Predicted effects of sequence changes in a 63-residue minibinder against a CHAD domain-containing protein

The target was a CHAD domain-containing protein from Phyllobacterium, of which the sequence shown may be one domain.

Target sequence: MLDPLERKALKRGRRFHRLRPEARHRLRITLKKLRCSAEFFLPLYANQASTRKYLKQLSRLQDALGKANDIRTTRTLLSDVREHVDSPGVHRAIGAVIGWQGHIEPAGARRLNNSWRKFRRTAPFWPC

Starting binder sequence: MMKWTYFVLIIDGNGEVVEQYFFDIIAGEFYSEAKAEAQKEKERLQKKYPDSRVYVLLVGVHD

Folding the sequences together gives this model.
Amino acid sequence: MLDPLERKALKRGRRFHRLRPEARHRLRITLKKLRCSAEFFLPLYANQASTRKYLKQLSRLQDALGKANDIRTTRTLLSDVREHVDSPGVHRAIGAVIGWQGHIEPAGARRLNNSWRKFRRTAPFWPC
Amino acid sequence: MMKWTYFVLIIDGNGEVVEQYFFDIIAGEFYSEAKAEAQKEKERLQKKYPDSRVYVLLVGVHD
Repeated sequence: MLDPLERKALKRGRRFHRLRPEARHRLRITLKKLRCSAEFFLPLYANQASTRKYLKQLSRLQDALGKANDIRTTRTLLSDVREHVDSPGVHRAIGAVIGWQGHIEPAGARRLNNSWRKFRRTAPFWPC
Repeated sequence: MMKWTYFVLIIDGNGEVVEQYFFDIIAGEFYSEAKAEAQKEKERLQKKYPDSRVYVLLVGVHD
């Protein structure tokens, strides 16, 4: 049922800007389940404008969360690789990721928080 | 359009670096579009270096 999944996602997204990595991971899992469930019921509601709006906002949120996760994973993976491979490319890549985060991370955080806010404000396309 | 910068690292069975370079994917604002293209490149490289470990990693994005 879509309602329990959406409620769970909203609960797990409480204080979204303060979510630690573990809590953010749990939210990402719930959002994936919600997306899969919503797509399963899509044929019932495919011709509604509200359906497209809801799925667009969910996609934007999942996209933003995925990007943030992959940036963090890149840092972790390169740090692990550096312990076994000492190469100029790895050092440059670590520097690039750190520099990128230092210069644009606040804007990225604002964009991510805005994605959550817009999703939360978007009414479900299915009846309560 | 956005420029998504990736780092490629390929390590052979002896732990030696075979390839290391950066490249850009020009795609729209959605990360999933760039990620799909990066995954295709990773698959291409894995076929070219079947016995090596291939990393294709996001390291930056610019508008």

Every structure and every shift in binding described here was computed by a structure prediction model, and none was measured.

The first design changed Phe22 to Trp on strand 2, Phe30 to Leu in the loop before helix 1, and Lys35 to Ala on that helix. With these three changes in place, the binder was predicted to bind the target worse than the starting design, which therefore stayed the best design so far. Phe22 had lain against the target's Arg92 and Ala93, whereas Trp22 moved to Ala96 and Val97. Phe30 had covered Arg60 and Asp63, and Leu30 kept only a slight touch on Asp63. Lys35 had formed a salt bridge with the target's Asp70, which the uncharged Ala35 could not make. That lost charge pairing may have contributed, but the three effects cannot be separated.

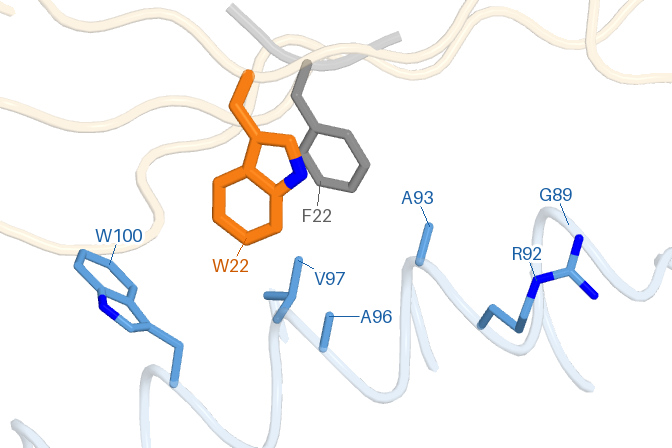
Close-up of Phe22 to Trp, with the old side chain in gray, the new one in orange, and the target's Arg92, Ala93, Ala96, Val97 and nearby residues in blue. These views use one predicted model apiece and draw its polar contacts as dashes; the text goes by what most predictions agree on, which may be fewer bonds.

The next design changed Glu29 to Ser, in the loop just ahead of helix 1. Binding-wise, this variant was predicted to be essentially unchanged, and it was not carried forward. Glu29 had formed a salt bridge with the target's Arg60. Ser29, short and uncharged, lost it and made only a faint contact with Asp63. The likely inference is that this charge pair, at the edge of the contact area, contributed little to the predicted binding.

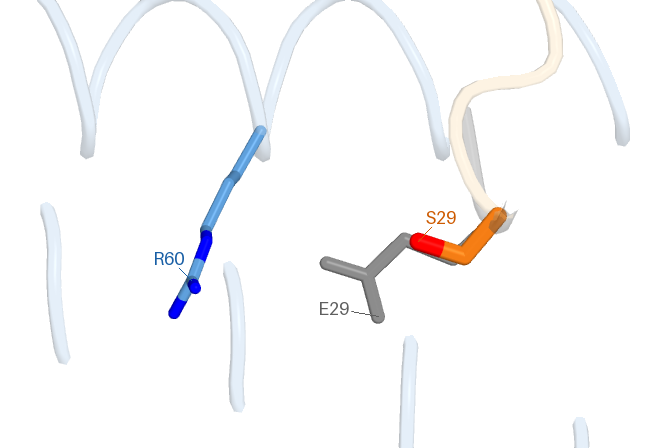
Close-up of Glu29 to Ser, with the target's Arg60 drawn.

Another design changed Phe7 to Ile and Ile11 to Val, both on strand 1, together with Leu57 to Ile on strand 3. Once the three were introduced, the interaction between binder and target was predicted to weaken greatly, so the starting design was retained. Phe7 had filled a greasy patch formed by the target's Leu78, Gly89, Val90 and Ala93, and Ile7 held no steady contact there. Leu57 had rested on Thr74 and Leu78, which Ile57 only grazed. Val11 did settle against Val85. The whole binder also shifted, and Gln20 lost its hydrogen bonds to Ser87 and to the backbone of Gly89. Ile is smaller than Phe and may have left the patch poorly filled, though the design does not show which change mattered most.

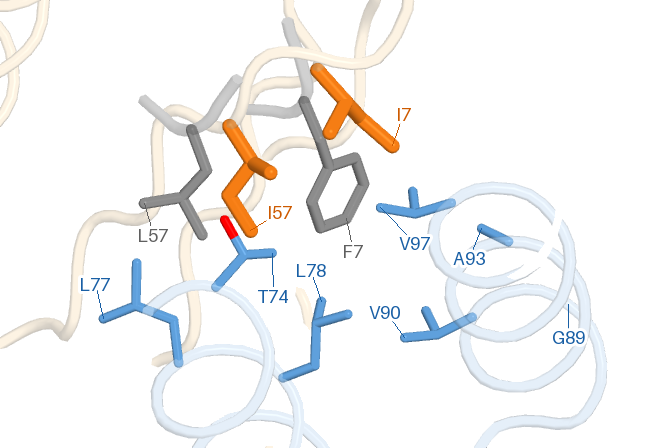
Close-up of Phe7 to Ile and Leu57 to Ile, with the target's Thr74, Leu78, Val90, Ala93 and neighboring residues drawn.

The following design changed Gly15 to Asn in a loop, Phe22 to Tyr on strand 2, and Ser32 to Leu at the start of helix 1. With this set in place, the binder was predicted to bind the target about as well as before, and the starting design remained the reference. Asn15, like Gly15, made only marginal contact, near the target's His84 and Val85. Tyr22 touched Ala93, Ala96 and Val97 lightly, where Phe22 had been firmly against Arg92 and Ala93. Leu32 lost the side-chain hydrogen bond that Ser32 had made to Asp63, but the backbone hydrogen bond from position 32 to Asp63 survived. That surviving bond may help explain why the loss cost little.

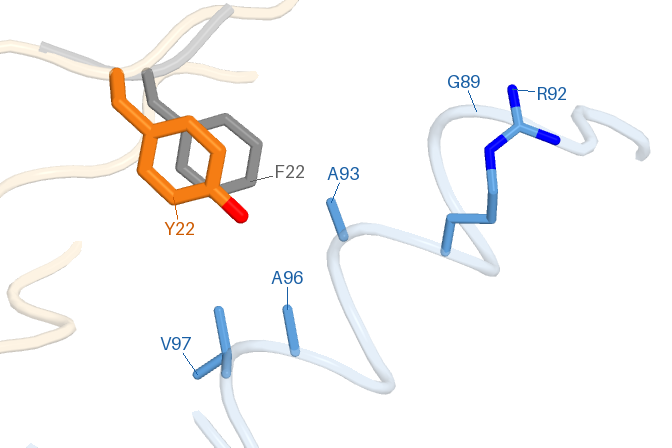
Close-up of Phe22 to Tyr, with the target's Arg92, Ala93, Ala96, Val97 and Gly89 drawn.

Next came a design with Leu9 to Gln on strand 1, and Glu29 to Lys and Phe30 to Tyr in the loop before helix 1. Binding-wise, this variant was predicted to be severely impaired, and it was set aside. In the starting design, Leu9 lay against the target's Val90, Glu29 paired with Arg60, and Phe30 covered Arg60 and Asp63. The model did not place the changed binder reliably, so its new contacts cannot be read. Two features look unfavorable on chemical grounds: polar Gln facing Val90, and positive Lys near positive Arg60. Neither can be singled out.

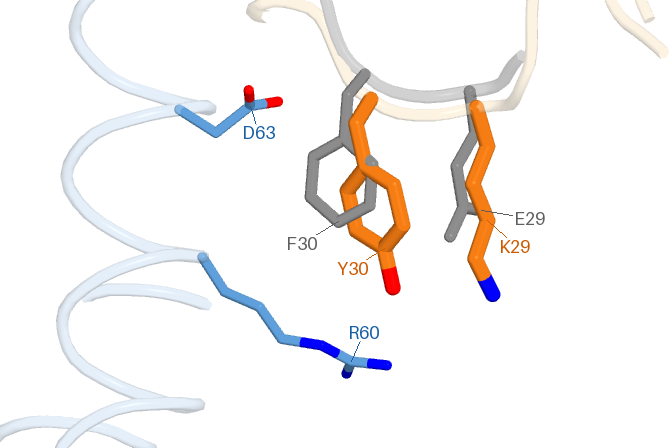
Close-up of Glu29 to Lys and Phe30 to Tyr, with the target's Arg60 and Asp63 drawn.

A single change followed, Phe30 to Pro, in the same loop. Once it was introduced, the interaction between binder and target was predicted to strengthen, and this variant became the best design so far. The gain did not come from position 30 itself, since Pro30 only brushed Asp63 where Phe30 had covered Arg60 and Asp63. The salt bridge between Glu29 and Arg60 also disappeared. Elsewhere, Val17 and Gln20 came to rest on the target's Val90, and the Gln20 side chain formed a hydrogen bond to the backbone of Val90, in place of its bond to Ser87. The smaller Pro may have let the binder settle closer to Val90, although the contacts alone do not prove it.

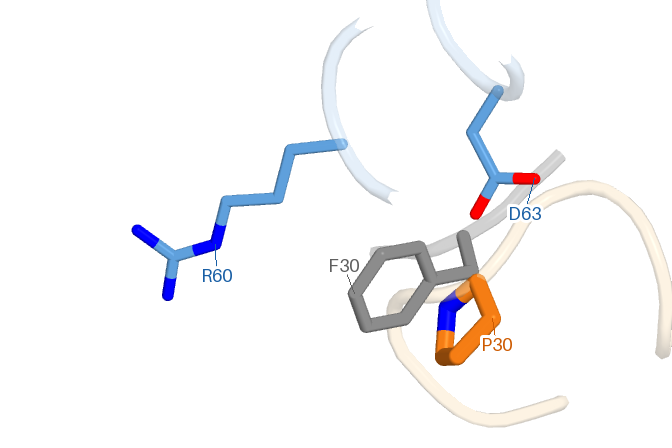
Close-up of Phe30 to Pro, with the target's Arg60 and Asp63 drawn.

Built on that Pro30 design, the next one changed Leu58 to Val on strand 3. With this change in place, the binder was predicted to bind the target about the same, and it was not carried forward. Leu58 had lain on the target's Asp70 and Ile71, while its backbone made hydrogen bonds to Thr74 and Gln101. Val58 kept all of these contacts. Both side chains are nonpolar, and the slightly smaller one was apparently sufficient here.

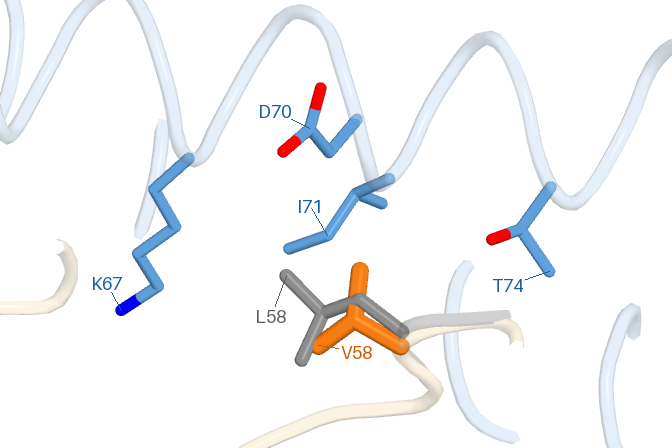
Close-up of Leu58 to Val, with the target's Lys67, Asp70, Ile71 and Thr74 drawn.

Another design changed Gln20 to His on strand 2, and Tyr55 to Thr and Leu58 to Glu on strand 3. Binding-wise, this variant was predicted to be severely impaired, and the Pro30 design was kept. Before the changes, Gln20 was bonded to the backbone of the target's Val90, Tyr55 lay on Leu77, and Leu58 covered Asp70 and Ile71. No trustworthy placement emerged afterward, so the replacements' contacts are unknown. A negative Glu beside negative Asp70 would be expected to suit the site badly, but the other two changes may have contributed as well.

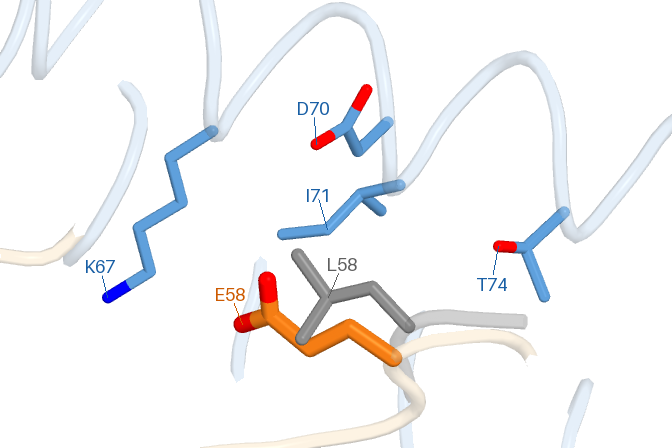
Close-up of Leu58 to Glu, with the target's Lys67, Asp70, Ile71 and Thr74 drawn.

Position 20 was then changed alone, from Gln to Tyr. Once this was introduced, the interaction between binder and target was predicted to weaken greatly, and the variant was dropped. Tyr20 lay on the target's Arg92 and Ala93 instead of Val90, and the hydrogen bond to the Val90 backbone was gone. Leu9 also left Val90, and the backbone of Leu58 lost its bond to Gln101, although Phe22 gained contact with Ala96 and Trp100. The bulkier ring probably displaced the neighboring contacts around Val90, but these differences do not fully account for so large a drop.

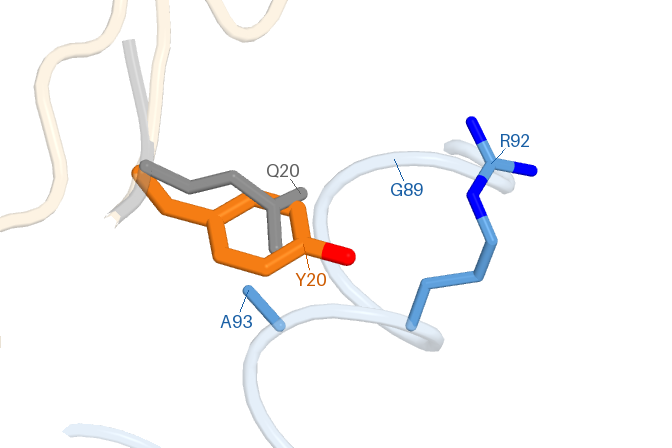
Close-up of Gln20 to Tyr, with the old binder laid onto the new pose and the target's Gly89, Arg92 and Ala93 drawn.

The next design changed Leu9 to Ala on strand 1, Tyr31 to Phe on helix 1, and Leu57 to Ile on strand 3. With all three in place, the binder was predicted to bind the target far worse, and the Pro30 design stood. Leu9 had rested on the target's Val90 and Leu57 on Thr74 and Leu78. Tyr31 had covered Gly66, Lys67 and Asp70, with a hydrogen bond to Asp70 and a backbone hydrogen bond to Asp63. The prediction gave no dependable pose for the variant. Phe31 has no hydroxyl group with which to replace the Asp70 bond, a plausible weakness, but one that cannot be separated from the two trimmed or reshaped Leu positions.

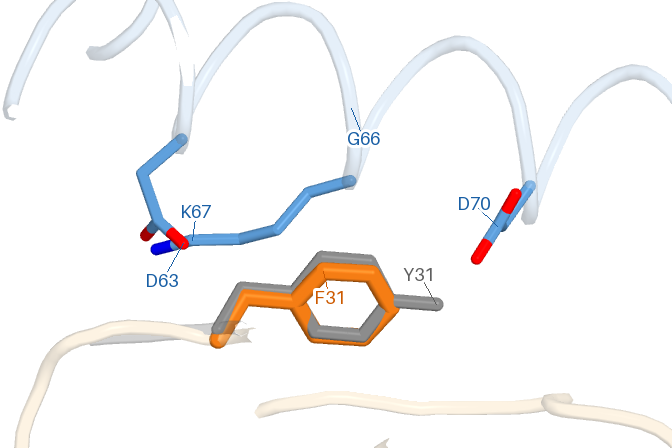
Close-up of Tyr31 to Phe, with the target's Asp63, Gly66, Lys67 and Asp70 drawn.

Phe7 was next changed by itself to Arg. Binding-wise, this variant was predicted to be severely impaired, and it was not kept. In the Pro30 design, Phe7 lay against the target's Leu78, Ala93 and Val97, and Arg7 retained only Val97. Leu9 and Gln20 both lost their contacts with Val90, while Ile11 moved onto it. A positively charged side chain is a poor match for such a nonpolar patch, which is the likeliest reason for the loss.

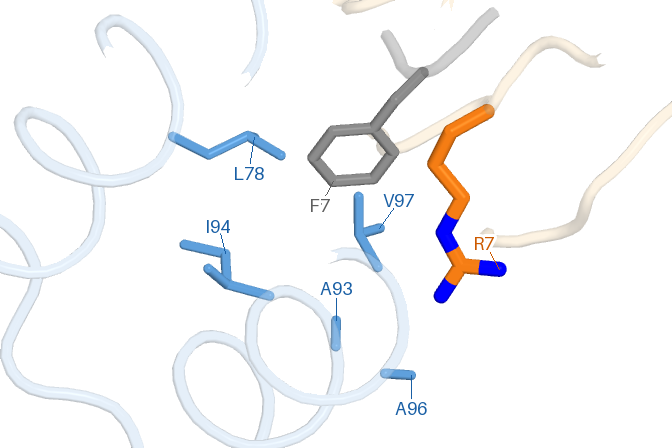
Close-up of Phe7 to Arg, with the target's Leu78, Ala93, Ile94, Ala96 and Val97 drawn.

A further design changed Leu9 to Arg on strand 1, and Val59 to Tyr and His62 to Met on strand 3. Once these were introduced, the interaction between binder and target was predicted to weaken greatly, leaving the Pro30 design in place. Arg9 lost Val90 and scarcely reached the target's Val81. Tyr59 gained a broad set of contacts, with Thr74, Arg75, Leu78, Val97 and Gln101, plus hydrogen bonds to the backbone of Val97 and Ile98, whereas Val59 had lain on Val97 and Trp100 with a backbone bond to Gln101. Met62 stayed on Trp100, as His62 had. The binder shifted as a whole, and Gln20 lost its bond to Val90. Fitting in the larger Tyr may have forced that shift, so the added contacts did not translate into better predicted binding.

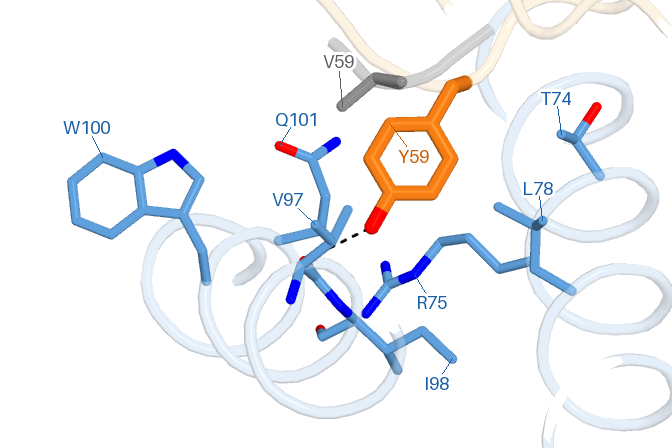
Close-up of Val59 to Tyr, with the target's Thr74, Leu78, Val97, Ile98, Trp100, Gln101 and Arg75 drawn.

Position 7 was revisited with Phe to Trp. With this change in place, the binder was predicted to bind the target about the same, and the Pro30 design was retained. Trp7 kept Leu78 and Ala93 and added the target's Val90 and Ile94, though it gave up Val97. Against that, Leu9 and Gln20 lost Val90, including the Gln20 hydrogen bond. A second large aromatic thus seemed to suit the patch, and its added contacts may have offset the losses.

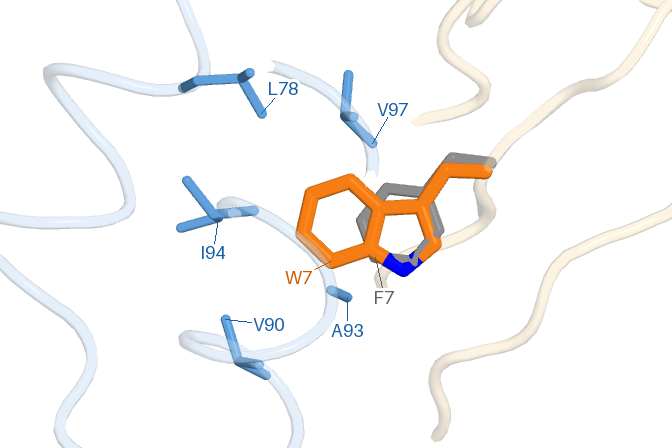
Close-up of Phe7 to Trp, with the target's Leu78, Val90, Ala93, Ile94 and Val97 drawn.

The next change was Ser32 to Pro, near the start of helix 1. Binding-wise, this variant was predicted to be severely impaired, and it was left behind. Ser32 had only lightly touched the target's Asp63, and so did Pro32. The one listed loss was Tyr55 leaving Leu77, too little to explain the size of the drop. Pro is rigid and has no backbone NH to offer, which may suit this position poorly.

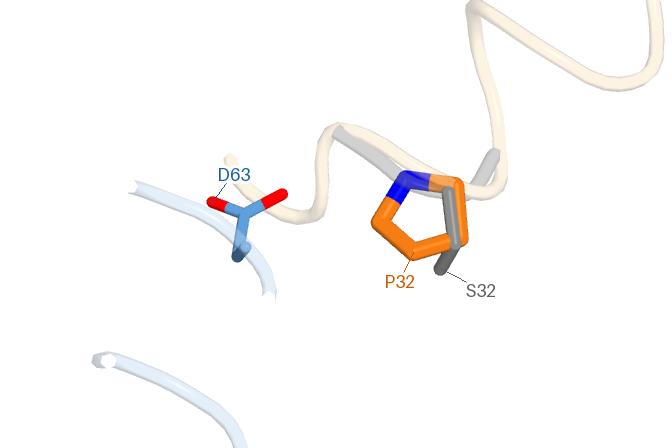
Close-up of Ser32 to Pro, with the target's Asp63 drawn.

Val59 was then changed alone to Thr, on strand 3. Once this was introduced, the interaction between binder and target was predicted to weaken, and the change was not adopted. Thr59 kept Val97 and the backbone hydrogen bond to Gln101 but lost the target's Trp100, and the neighboring backbone bond from Leu58 to Gln101 also went. Thr is close to Val in size but more polar, which probably made it a poorer partner for this nonpolar spot.

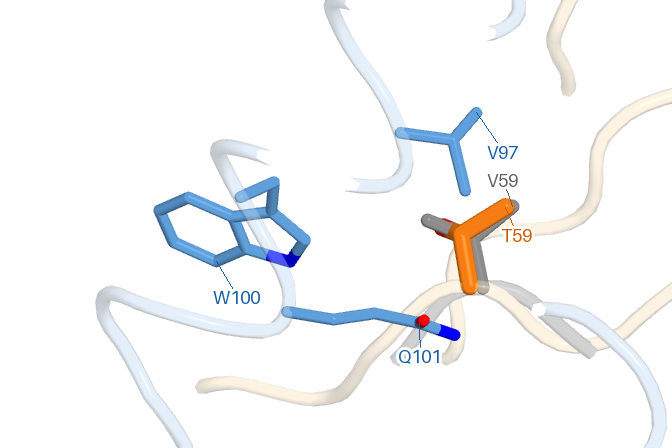
Close-up of Val59 to Thr, with the target's Val97, Trp100 and Gln101 drawn.

Another design changed Phe7 to Arg on strand 1, Tyr31 to His on helix 1, and Leu57 to Glu on strand 3. With these in place, the binder was predicted to bind the target far worse, and the Pro30 design held. The model could not position this variant with any assurance, so only the earlier contacts can be described: Phe7 on Leu78, Ala93 and Val97, Tyr31 around Lys67 and Asp70, and Leu57 on Thr74 and Leu78. Arg7 alone had already brought a large predicted loss, and a charged Glu57 facing Leu78 would not be expected to help.

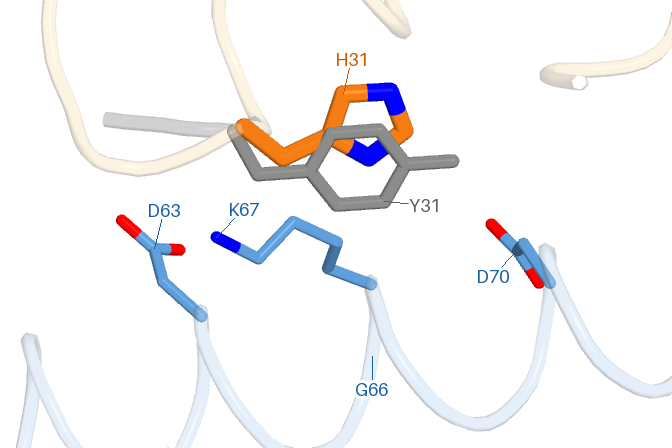
Close-up of Tyr31 to His, with the variant laid onto the earlier design's pose and the target's Asp63, Gly66, Lys67 and Asp70 drawn.

Tyr31 was next changed by itself to Ile. Binding-wise, this variant was predicted to be severely impaired, and it was rejected. Ile31 kept only the target's Lys67. The contacts with Gly66 and Asp70, the hydrogen bond to Asp70 and the backbone hydrogen bond to Asp63 were all lost, and on the far side of the interface Phe7 left Leu78 while Leu9 and Gln20 left Val90. Ile has neither an aromatic ring nor a hydroxyl group, so it probably could not do the work of Tyr.

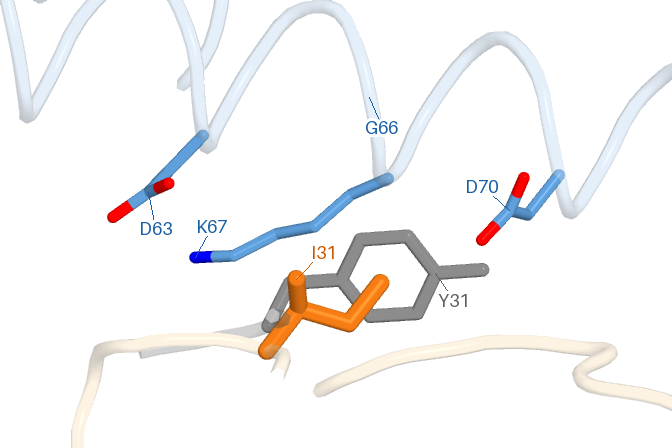
Close-up of Tyr31 to Ile, with the target's Asp63, Gly66, Lys67 and Asp70 drawn.

The following design changed Ser32 to Ala on helix 1, and Leu58 to Phe and His62 to Thr on strand 3. Once the three were introduced, the interaction between binder and target was predicted to strengthen, and this variant replaced the Pro30 design as the best so far. Ala32 made a backbone hydrogen bond to the target's Asp63, where Ser32 had offered only a light touch. Phe58 kept Asp70, Ile71 and both backbone bonds, and extended onto Lys67. Thr62 nearly let go of Trp100, which His62 had covered. Leu57 gained Leu77 as Tyr55 left it. The larger Phe may have helped by covering more surface, but no variant separated the three changes.

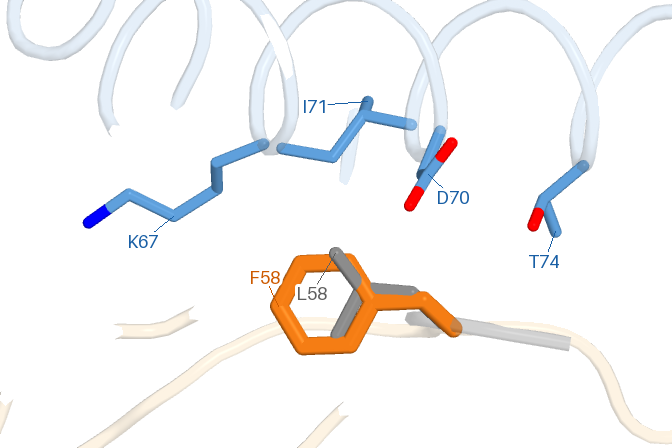
Close-up of Leu58 to Phe, with the target's Lys67, Asp70, Ile71 and Thr74 drawn.

On this new background, Trp4 was changed to Tyr on strand 1. With this change in place, the binder was predicted to bind the target about the same, and it was not carried forward. Trp4 had only skimmed the target's Lys67, and Tyr4 made no lasting contact. With so little contact to lose, an unchanged prediction is unsurprising.

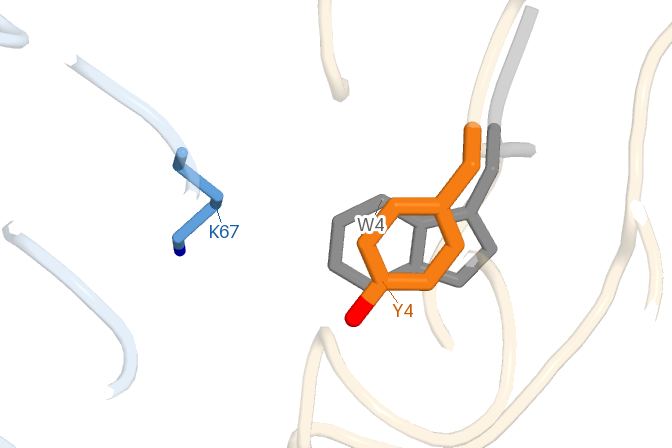
Close-up of Trp4 to Tyr, with the target's Lys67 drawn.

The overall best was therefore the design combining Phe30 to Pro, Ser32 to Ala, Leu58 to Phe and His62 to Thr, predicted to bind far better than the starting design.

Final binder sequence: MMKWTYFVLIIDGNGEVVEQYFFDIIAGEPYAEAKAEAQKEKERLQKKYPDSRVYVLFVGVTD

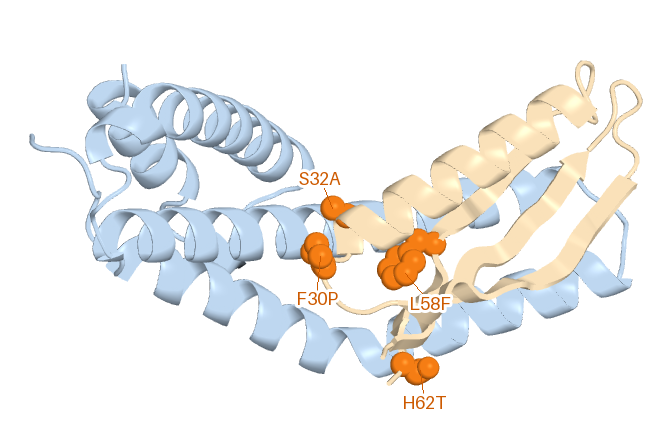
The whole final complex, with the target in pale blue, the binder in pale orange, and the side chains that differ from the starting design as orange spheres.

Taken together, the predictions favor a binder that places nonpolar side chains on the target's greasy surface around Leu78, Val90, Ala93, Val97 and Trp100. Position 7 appears to need a large aromatic: Phe and Trp scored alike, while Arg alone brought a large loss. Val suited position 59 better than the more polar Thr. Leu at 9 and 57 was present in every design that held its ground, but its replacements were tried only in combination, so their individual cost is uncertain. At position 58, Leu and Val were equivalent, and Phe appeared in an improved combination.

At the more polar end, near Asp63, Lys67 and Asp70, the predictions favor Tyr at position 31, which supplies both a ring and a hydrogen bond to Asp70; Ile alone was much worse. Lys35 pairs sensibly with Asp70, though its loss was tested only alongside other changes. Gln20 suits the Val90 backbone and Tyr does not, yet that hydrogen bond was lost without penalty when Trp occupied position 7.

The predictions advise against charge in the greasy patch and against Pro at position 32, although Pro at position 30 was favorable. They also caution against judging a design by its number of contacts. The Glu29 salt bridge was dispensable, and the contact-rich Tyr59 came in a design that fared much worse.